A phenylalanine in a loop of glycine cleavage system protein H, from Clostridia, meets two of our starting nanobody's binding loops. Nearby, the nanobody's CDR3 reaches a largely hydrophobic patch of helix and strand.

The target: MTEHTVLDGYFYTKDDTWVRKTETGSIRFGITDYAQQKLKRIEYLSLPDVGEKVGQFEALGEIESMKAVSELISPLTGQVKAVNGQATDTPSLVNQRPFETGWLLELDCEDFGAQTRALMDAAAYRAYRGQ

The starting nanobody: QVQLVESGGGLVQAGGSLRLSCAASGSISGILRMGWYRQAPGKQRELVAVIAIGGVTRYADSVEGRSTISSDNAKNTVYLQLSSLKPEDTAVYYCNALVPNPDGVFSYYQYWGQGTQVTVSS

The predicted pose of the binder on its target:
């Protein structure tokens, strides 16, 4: 039986994204270990450019796996501060280290605390995905 | 599913105001966001405003400062208050809800209402 990792201290969405605050105050997100396991090998990522605005639970890009092309939904409203160029160049990093080198975007988010009302903690996400 | 029923459209003079309502029913506990879109004849449907579960809102540039989206969670209803209306705001306004498909990854359903006509006369 294959389990998936859920990290304490991170926030999560029902769209299988994780969110954490970085040491510099920006907000980093990627897809969960559950999501990368279900998608299988990830082939391509289409992500917004630095400076673009994204809206919470609105489409921001696409993820192509060997199984399908899927629309990515943002976990937060904010402005793109950084895009993980290593992940876009080598999408298999998302499979290998989804929480570390496989992150997707960093955002500048105003009022991050208020936005977390729509997010889940690790315990809630484990319950949502059947752990 | 989710059923969405819009109301509050009609004919209004330029400079006037309207409040649109969208009542949601059915399997609504999974809704991540609701919003309003509009489509004028011969044009593409465009975003007007969205409200996420938890209350965060976002507006299209064309209506920012002239619109307010809000929710009444007790009634499962989302409102769009439009003010300072212009003839260019004439369109059918559609309510939308986004619900994740729990059996998939990055899989979701979108639900649409039937639309309500807003006509702004000069």
């Amino acid at each position: 039986m294959t389990e998936h990792t859920v990290l304490d201290g991170y926030f999560y969405t029902k769209d299988d994204t994780w969110v954490r605050k970085t040491e510099t105050g920006s907000i980093r997100f990627g897809i969960t270990d559950y999501a990368q396991q279900k998608l299988k090998r990830i082939e391509y990522l289409s992500l917004p450019d630095v400076g673009e605005k994204v809206g919470q639970f609105e489409a921001l890009g696409e993820i192509e796996s060997m199984k399908a092309v899927s629309e990515l939904i943002s976990p937060l409203t904010g402005q793109v501060k950084a895009v993980n160029g290593q992940a876009t160049d080598t999408p298999s990093l998302v499979n290998q280290r989804p929480f570390e080198t496989g992150w997707l975007l960093e955002l500048d988010c105003e009022d991050f605390g208020a936005q977390t009302r729509a997010l889940m903690d690790a315990a809630a996400y484990r319950a949502y995905r059947g752990q | 599913q989710v059923q969405l029923v819009e109301s509050g459209g009609g004919l209004v003079q330029a400079g006037g105001s309207l409040r649109l309502s969208c009542a949601a029913s059915g399997s609504i506990s999974g809704i991540l966001r609701m919003g309003w879109y509009r489509q004028a004849p011969g044009k593409q449907r465009e975003l007007v405003a969205v409200i996420a579960i938890g209350g965060v809102t976002r507006y299209a540039d064309s209506v920012e400062g002239r619109s307010t989206i809000s929710s009444d969670n007790a009634k499962n209803t989302v409102y769009l208050q439009l003010s300072s209306l212009k003839p260019e705001d004439t369109a059918v306004y559609y309510c939308n809800a986004l619900v994740p498909n729990p059996d998939g990854v990055f899989s979701y359903y979108q639900y649409w209402g039937q639309g309500t006509q807003v006509t702004v006369s000069s």

Every structure and binding effect here comes from computation, not measurement. Numbering is sequential along each chain, not by antibody convention. Substitutions are always in the binder, and each variant is built from and compared with the template, the best design so far.

Is binding better after R58Q in CDR2?

Result: No, it is predicted to be far worse. Binder Arg58 forms a salt bridge with target Glu58, which neutral glutamine cannot do, and the variant finds no reliable pose.

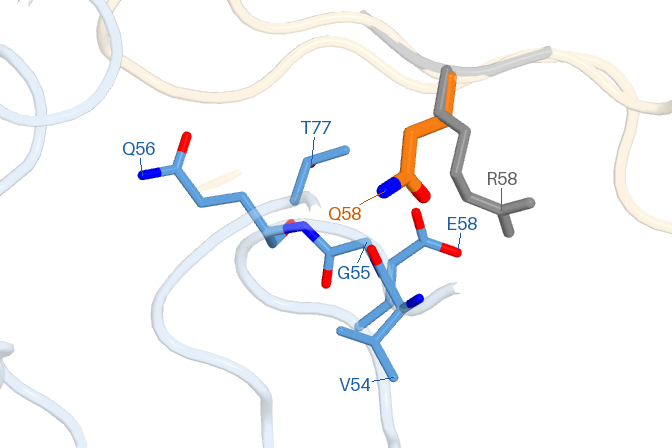
R58Q, laid onto the template's pose near target Glu58, with the old side chain gray, the new one orange and target residues blue. Here and below, any dashes link polar atoms that lie close in one sampled model; the text goes by what most predictions agree on, which may be fewer bonds.

Do M34V in CDR1 and V56N in CDR2 bring a gain in affinity?

Result: Yes, predicted affinity improves, and this variant becomes the template. Binder Asn56 keeps valine's contact with target Gln115, and its amide adds a hydrogen bond to target Thr77, although binder Gly54 loses a backbone bond to target Arg117. Binder position 34 makes no steady contact either way. The new bond may explain the gain, but neither substitution is tested alone.

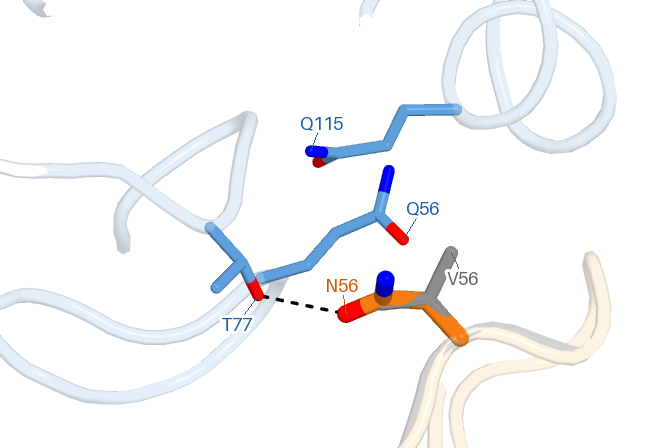
V56N with target Gln56, Thr77 and Gln115.

With A52S in CDR2 and F106Y in CDR3, does the binder hold more tightly or more loosely?

Result: Far more loosely, by prediction. Binder Ala52 rests against target Gln56 and Phe57, while binder Phe106 fills the patch around target Ile31, Ala35, Leu39, Ile63 and Leu72. Each substitution adds a hydroxyl that may be costly to bury, and no convincing complex emerges.

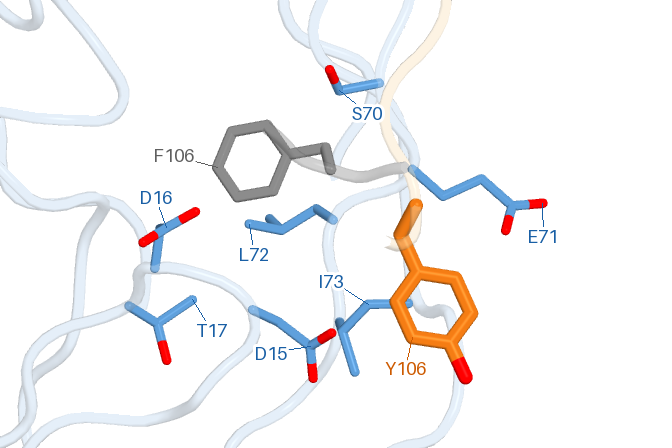
F106Y with target Asp15, Asp16, Ser70 and Leu72.

Will G54A and N56G, both in CDR2, let the binder engage more strongly?

Result: No, modelled binding is far weaker, with no dependable pose. Binder Gly54 only grazes target Arg117 and Ala118, but alanine could restrict the loop's shape. Glycine at 56 removes the side chain that reached target Thr77 and Gln115.

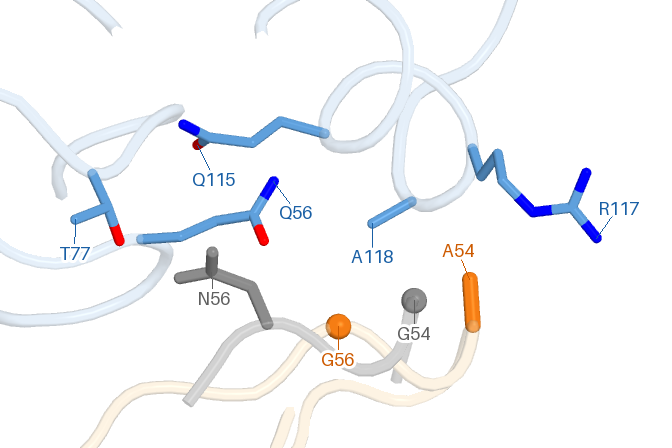
G54A and N56G with target Thr77, Gln115, Arg117 and Ala118.

Is binding better after V50T in CDR2 and L98P in CDR3?

Result: It is computed to be much worse. Binder Thr50 turns a glancing contact with target Glu58 into a hydrogen bond, while Pro98 loses leucine's faint contact with target Phe57 and Ile73. Binder Asn56 trades target Thr77 for other partners, and binder Phe106 leaves target Ala35. Proline may distort CDR3, outweighing any new bonds.

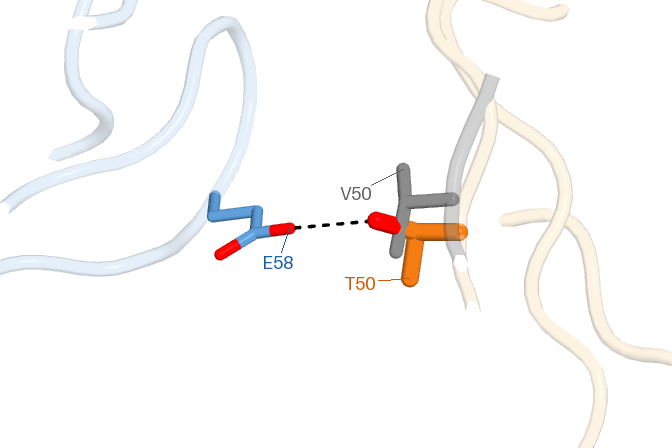
V50T with target Glu58.

Do R33L in CDR1 and F106L in CDR3 raise affinity?

Result: No, predicted affinity falls sharply, and the pose becomes uncertain. Binder Arg33 lies against target Phe57 and hydrogen-bonds to its backbone, which a leucine side chain cannot do. Leucine at 106 offers the hydrophobic patch less surface. Either could be responsible.

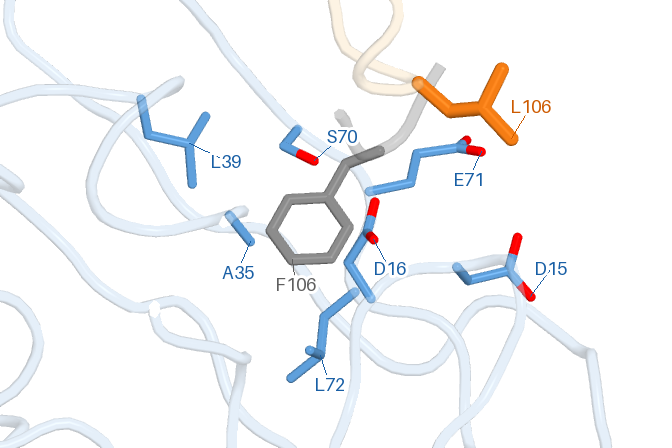
F106L with target Asp16, Ala35, Leu39 and Leu72.

Does V105N in CDR3 tighten or loosen the hold?

Result: It loosens it greatly in the model, leaving no trustworthy pose. Binder Val105 nestles against target Tyr34, Ala35, Lys38 and Leu39. This helical surface probably offers a polar amide little in return for shedding water.

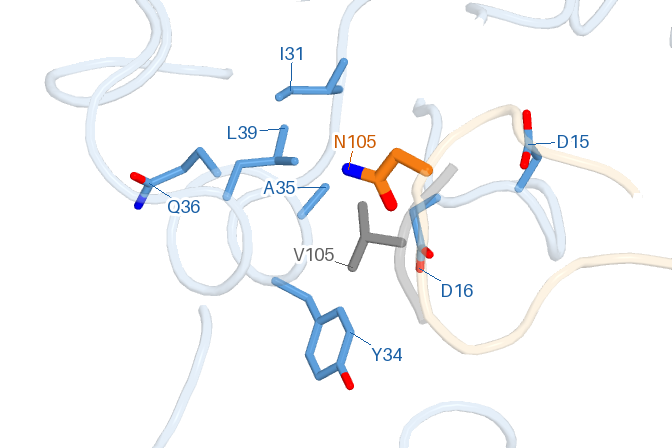
V105N, laid onto the template's pose near target Tyr34, Ala35 and Leu39.

Will R33E in CDR1 and G54A in CDR2 strengthen engagement?

Result: No, it is predicted to weaken greatly, without a settled pose. Glutamate cannot donate arginine's hydrogen bond to target Phe57, and it brings negative charge near target Glu58. Alanine may again constrain CDR2, so the blame cannot be assigned.

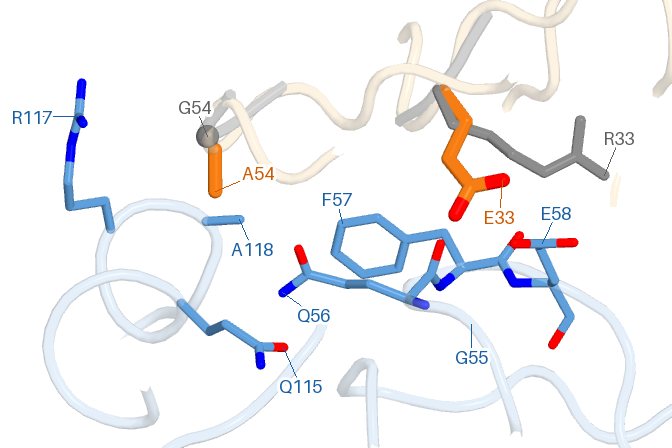
R33E and G54A, laid onto the template's pose near target Phe57, Glu58 and Arg117.

Is binding better after Y108H in CDR3?

Result: Better, yes, by prediction, and this is our new template. Binder His108 keeps tyrosine's contact with target Ile73 and adds a hydrogen bond to target Asp15, while binder Leu98 settles against target Phe57. A smaller ring that can donate hydrogen bonds seems to suit this acidic edge.

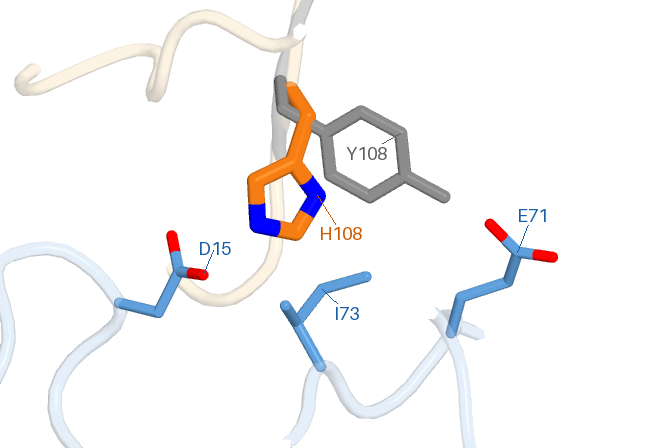
Y108H with target Asp15, Glu71 and Ile73.

Is R58K in CDR2 a gain-of-affinity substitution?

Result: No, computed affinity drops steeply. Lysine keeps the salt bridge to target Glu58, so the contacts do not explain the loss. With glutamine also faring badly, arginine's broad, flat guanidinium group may matter beyond its charge.

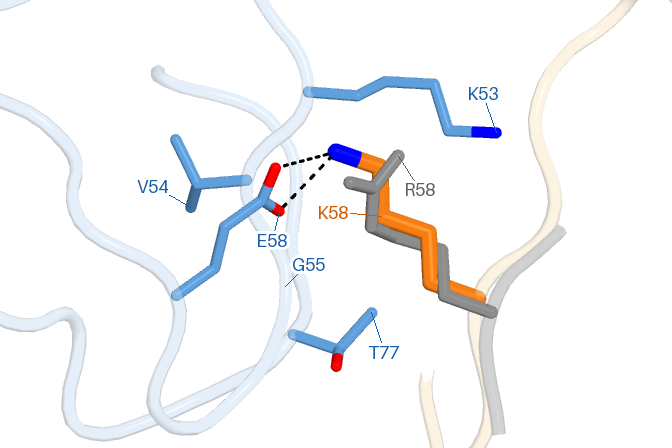
R58K with target Gly55, Glu58 and Thr77.

With R33V in CDR1 and G104Q in CDR3, is the hold tighter or looser?

Result: Much looser, the model says. Binder Val33 still touches target Phe57 but lacks the hydrogen bond, and binder Gln104 loses glycine's backbone bond to target Arg129. Binder Val50, Leu98 and Val105 also shed contacts, suggesting a wider slippage.

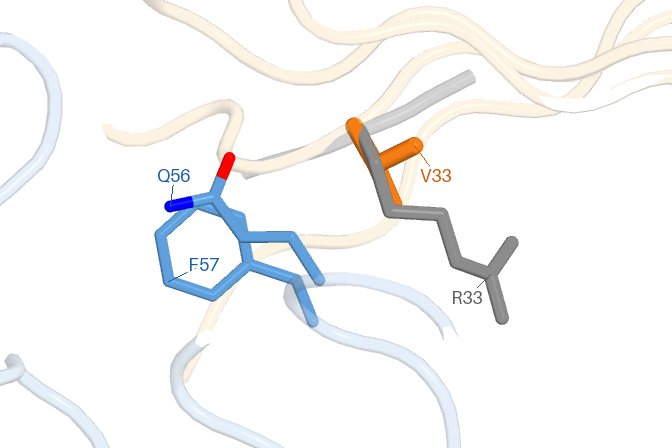
R33V with target Gln56 and Phe57.

Will L32Y in CDR1 and F106L in CDR3 let the binder engage more strongly?

Result: Yes, more strongly in the prediction, and both enter the template. Binder Tyr32 keeps leucine's contact with target Phe57 and reaches target Lys14, hydrogen-bonding to its backbone. Binder Leu106 gives up target Asp15, Ile63 and Leu72, keeps Ile31, Ala35 and Leu39, and gains a backbone bond to Asp16. Binder His108 switches from target Asp15 to Glu71. The earlier loss with F106L may therefore have come from R33L, though the template differed.

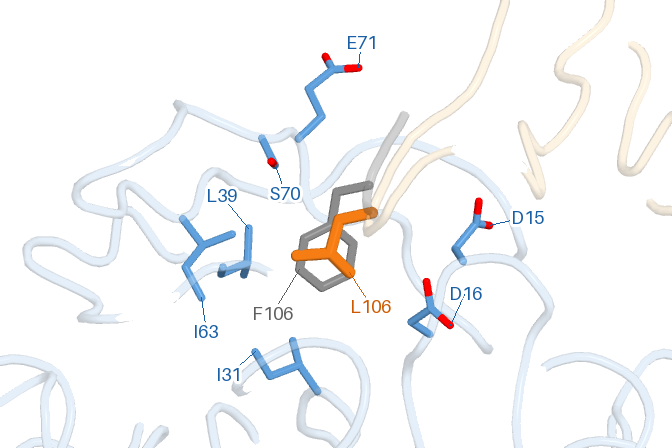
F106L with target Asp16, Ile31, Leu39 and Ser70.

Is binding better after Y32D and R33K in CDR1?

Result: No, it is predicted to be far worse, and no credible pose remains. Aspartate lacks the ring that spans target Lys14 and Phe57, and lysine may not reproduce arginine's fit against Phe57.

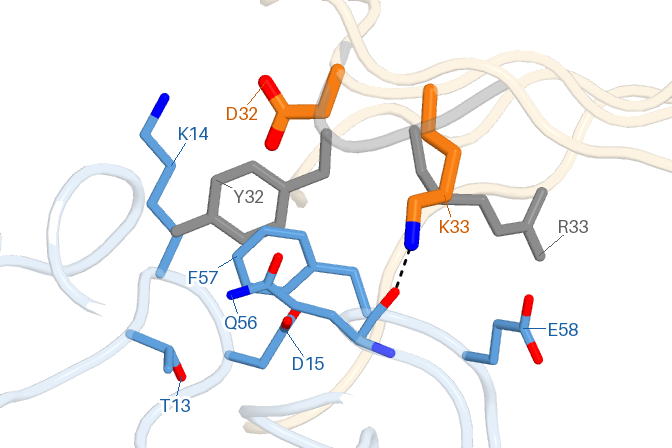
Y32D and R33K with target Lys14, Asp15 and Phe57.

Does L106Y in CDR3 raise affinity?

Result: No, it greatly reduces modelled affinity. Binder Tyr106 reaches target Ile63 and Leu72 and adds a backbone bond to Ser70, but leaves Ala35 and Leu39. Binder Gln110 also gains a bond to target Glu71. The bulky, polar-tipped ring probably fits the patch poorly despite these additions.

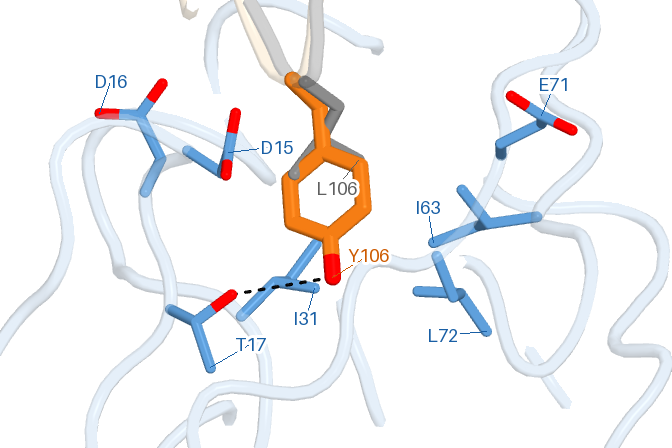
L106Y with target Asp16, Ile31, Ile63 and Leu72.

Does P100T in CDR3 make the hold tighter or looser?

Result: Far looser, as computed. Threonine still touches target Lys14, but binder Tyr32 moves from that residue to target Asp15, and CDR2's contacts with target Gln56 rearrange. Proline's rigidity may keep the neighboring loops in place.

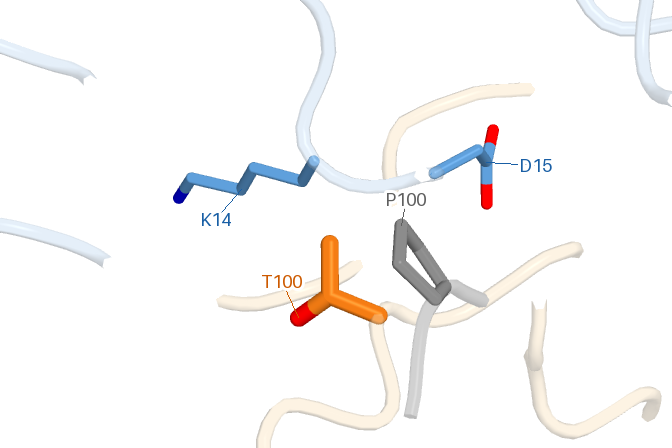
P100T with target Lys14 and Asp15.

Will L106F in CDR3 strengthen engagement?

Result: No, predicted engagement is weaker. Phenylalanine regains target Ile63 and Leu72 but loses Ala35 and the backbone bond to Asp16, while binder His108 returns from target Glu71 to Asp15. This reversal isolates position 106: with Tyr32 present, leucine is favored despite its smaller footprint.

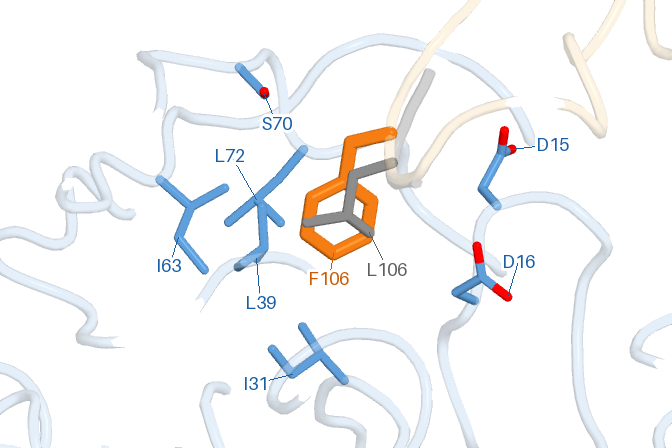
L106F with target Asp16, Ile31, Leu39 and Ile63.

Is binding better after G104N in CDR3?

Result: Not better; it is predicted to be about the same, so the template stays. Asparagine preserves the bond to target Arg129, which uses the binder's backbone, although binder Leu106 slips off target Ala35. Asparagine can adopt glycine-like conformations, perhaps more readily than the glutamine tried earlier.

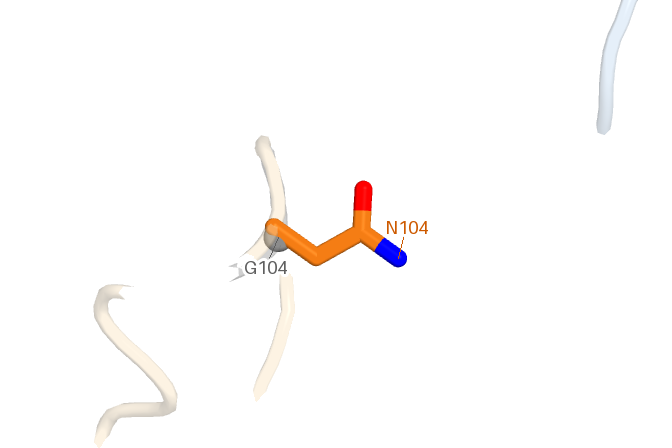
G104N, with no target residue close enough to draw.

Do A52P in CDR2 and V105L in CDR3 bring a gain in affinity?

Result: No, predicted affinity collapses, and the binder cannot be placed reliably. Proline may bend CDR2 where alanine meets target Gln56 and Phe57, and leucine may crowd valine's seat by target Tyr34 and Leu39. The two effects cannot be separated.

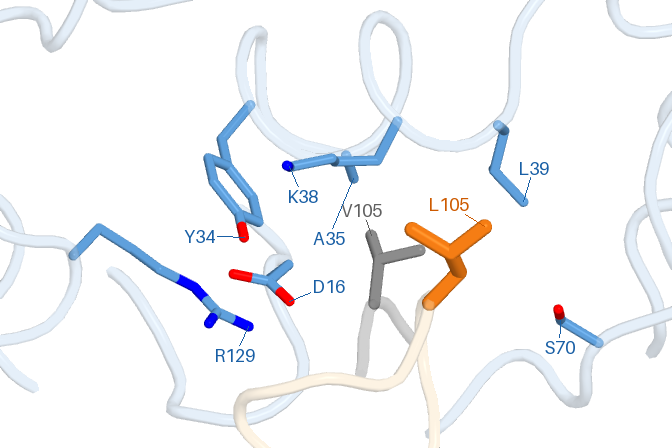
V105L with target Tyr34, Ala35, Lys38 and Leu39.

The best design carries L32Y, M34V, V56N, F106L and Y108H. It is predicted to bind far better than the starting nanobody, with a confidently modelled interface.

Its sequence: QVQLVESGGGLVQAGGSLRLSCAASGSISGIYRVGWYRQAPGKQRELVAVIAIGGNTRYADSVEGRSTISSDNAKNTVYLQLSSLKPEDTAVYYCNALVPNPDGVLSHYQYWGQGTQVTVSS

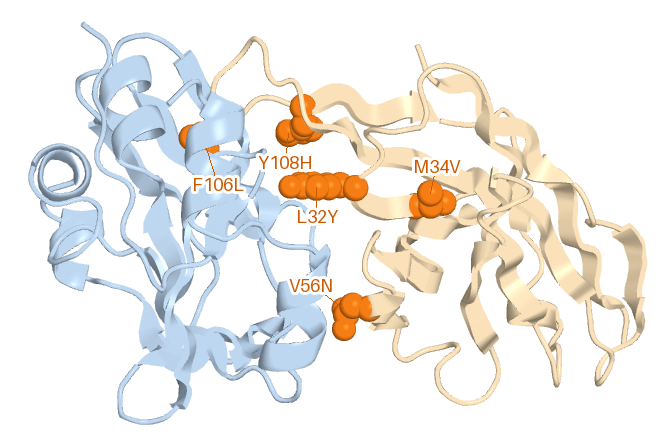
The final complex, target pale blue and binder pale orange, with side chains that differ from the start as orange spheres.

So what does this target want? Around target Phe57 and Glu58, the predictions favor binder Tyr32, Arg33, a small Ala52, and Arg58, for which even lysine falls short. The preferences at 32, 33 and 52 are less certain, since they rest on paired substitutions. On the hydrophobic patch, they favor compact aliphatic side chains, Val105 and Leu106. At the edges, they favor hydrogen-bonding residues: His108 by the target's acidic side chains and, probably, Asn56 by target Thr77. Binder Pro100 appears to support the loop, and position 104 accepts glycine or asparagine, both keeping the backbone bond to target Arg129.

The predictions argue against replacing either arginine, putting polar groups or aromatic bulk into the hydrophobic patch and, more tentatively, adding prolines or a side chain at Gly54. They favor a well-seated interface over one that merely adds hydrogen bonds.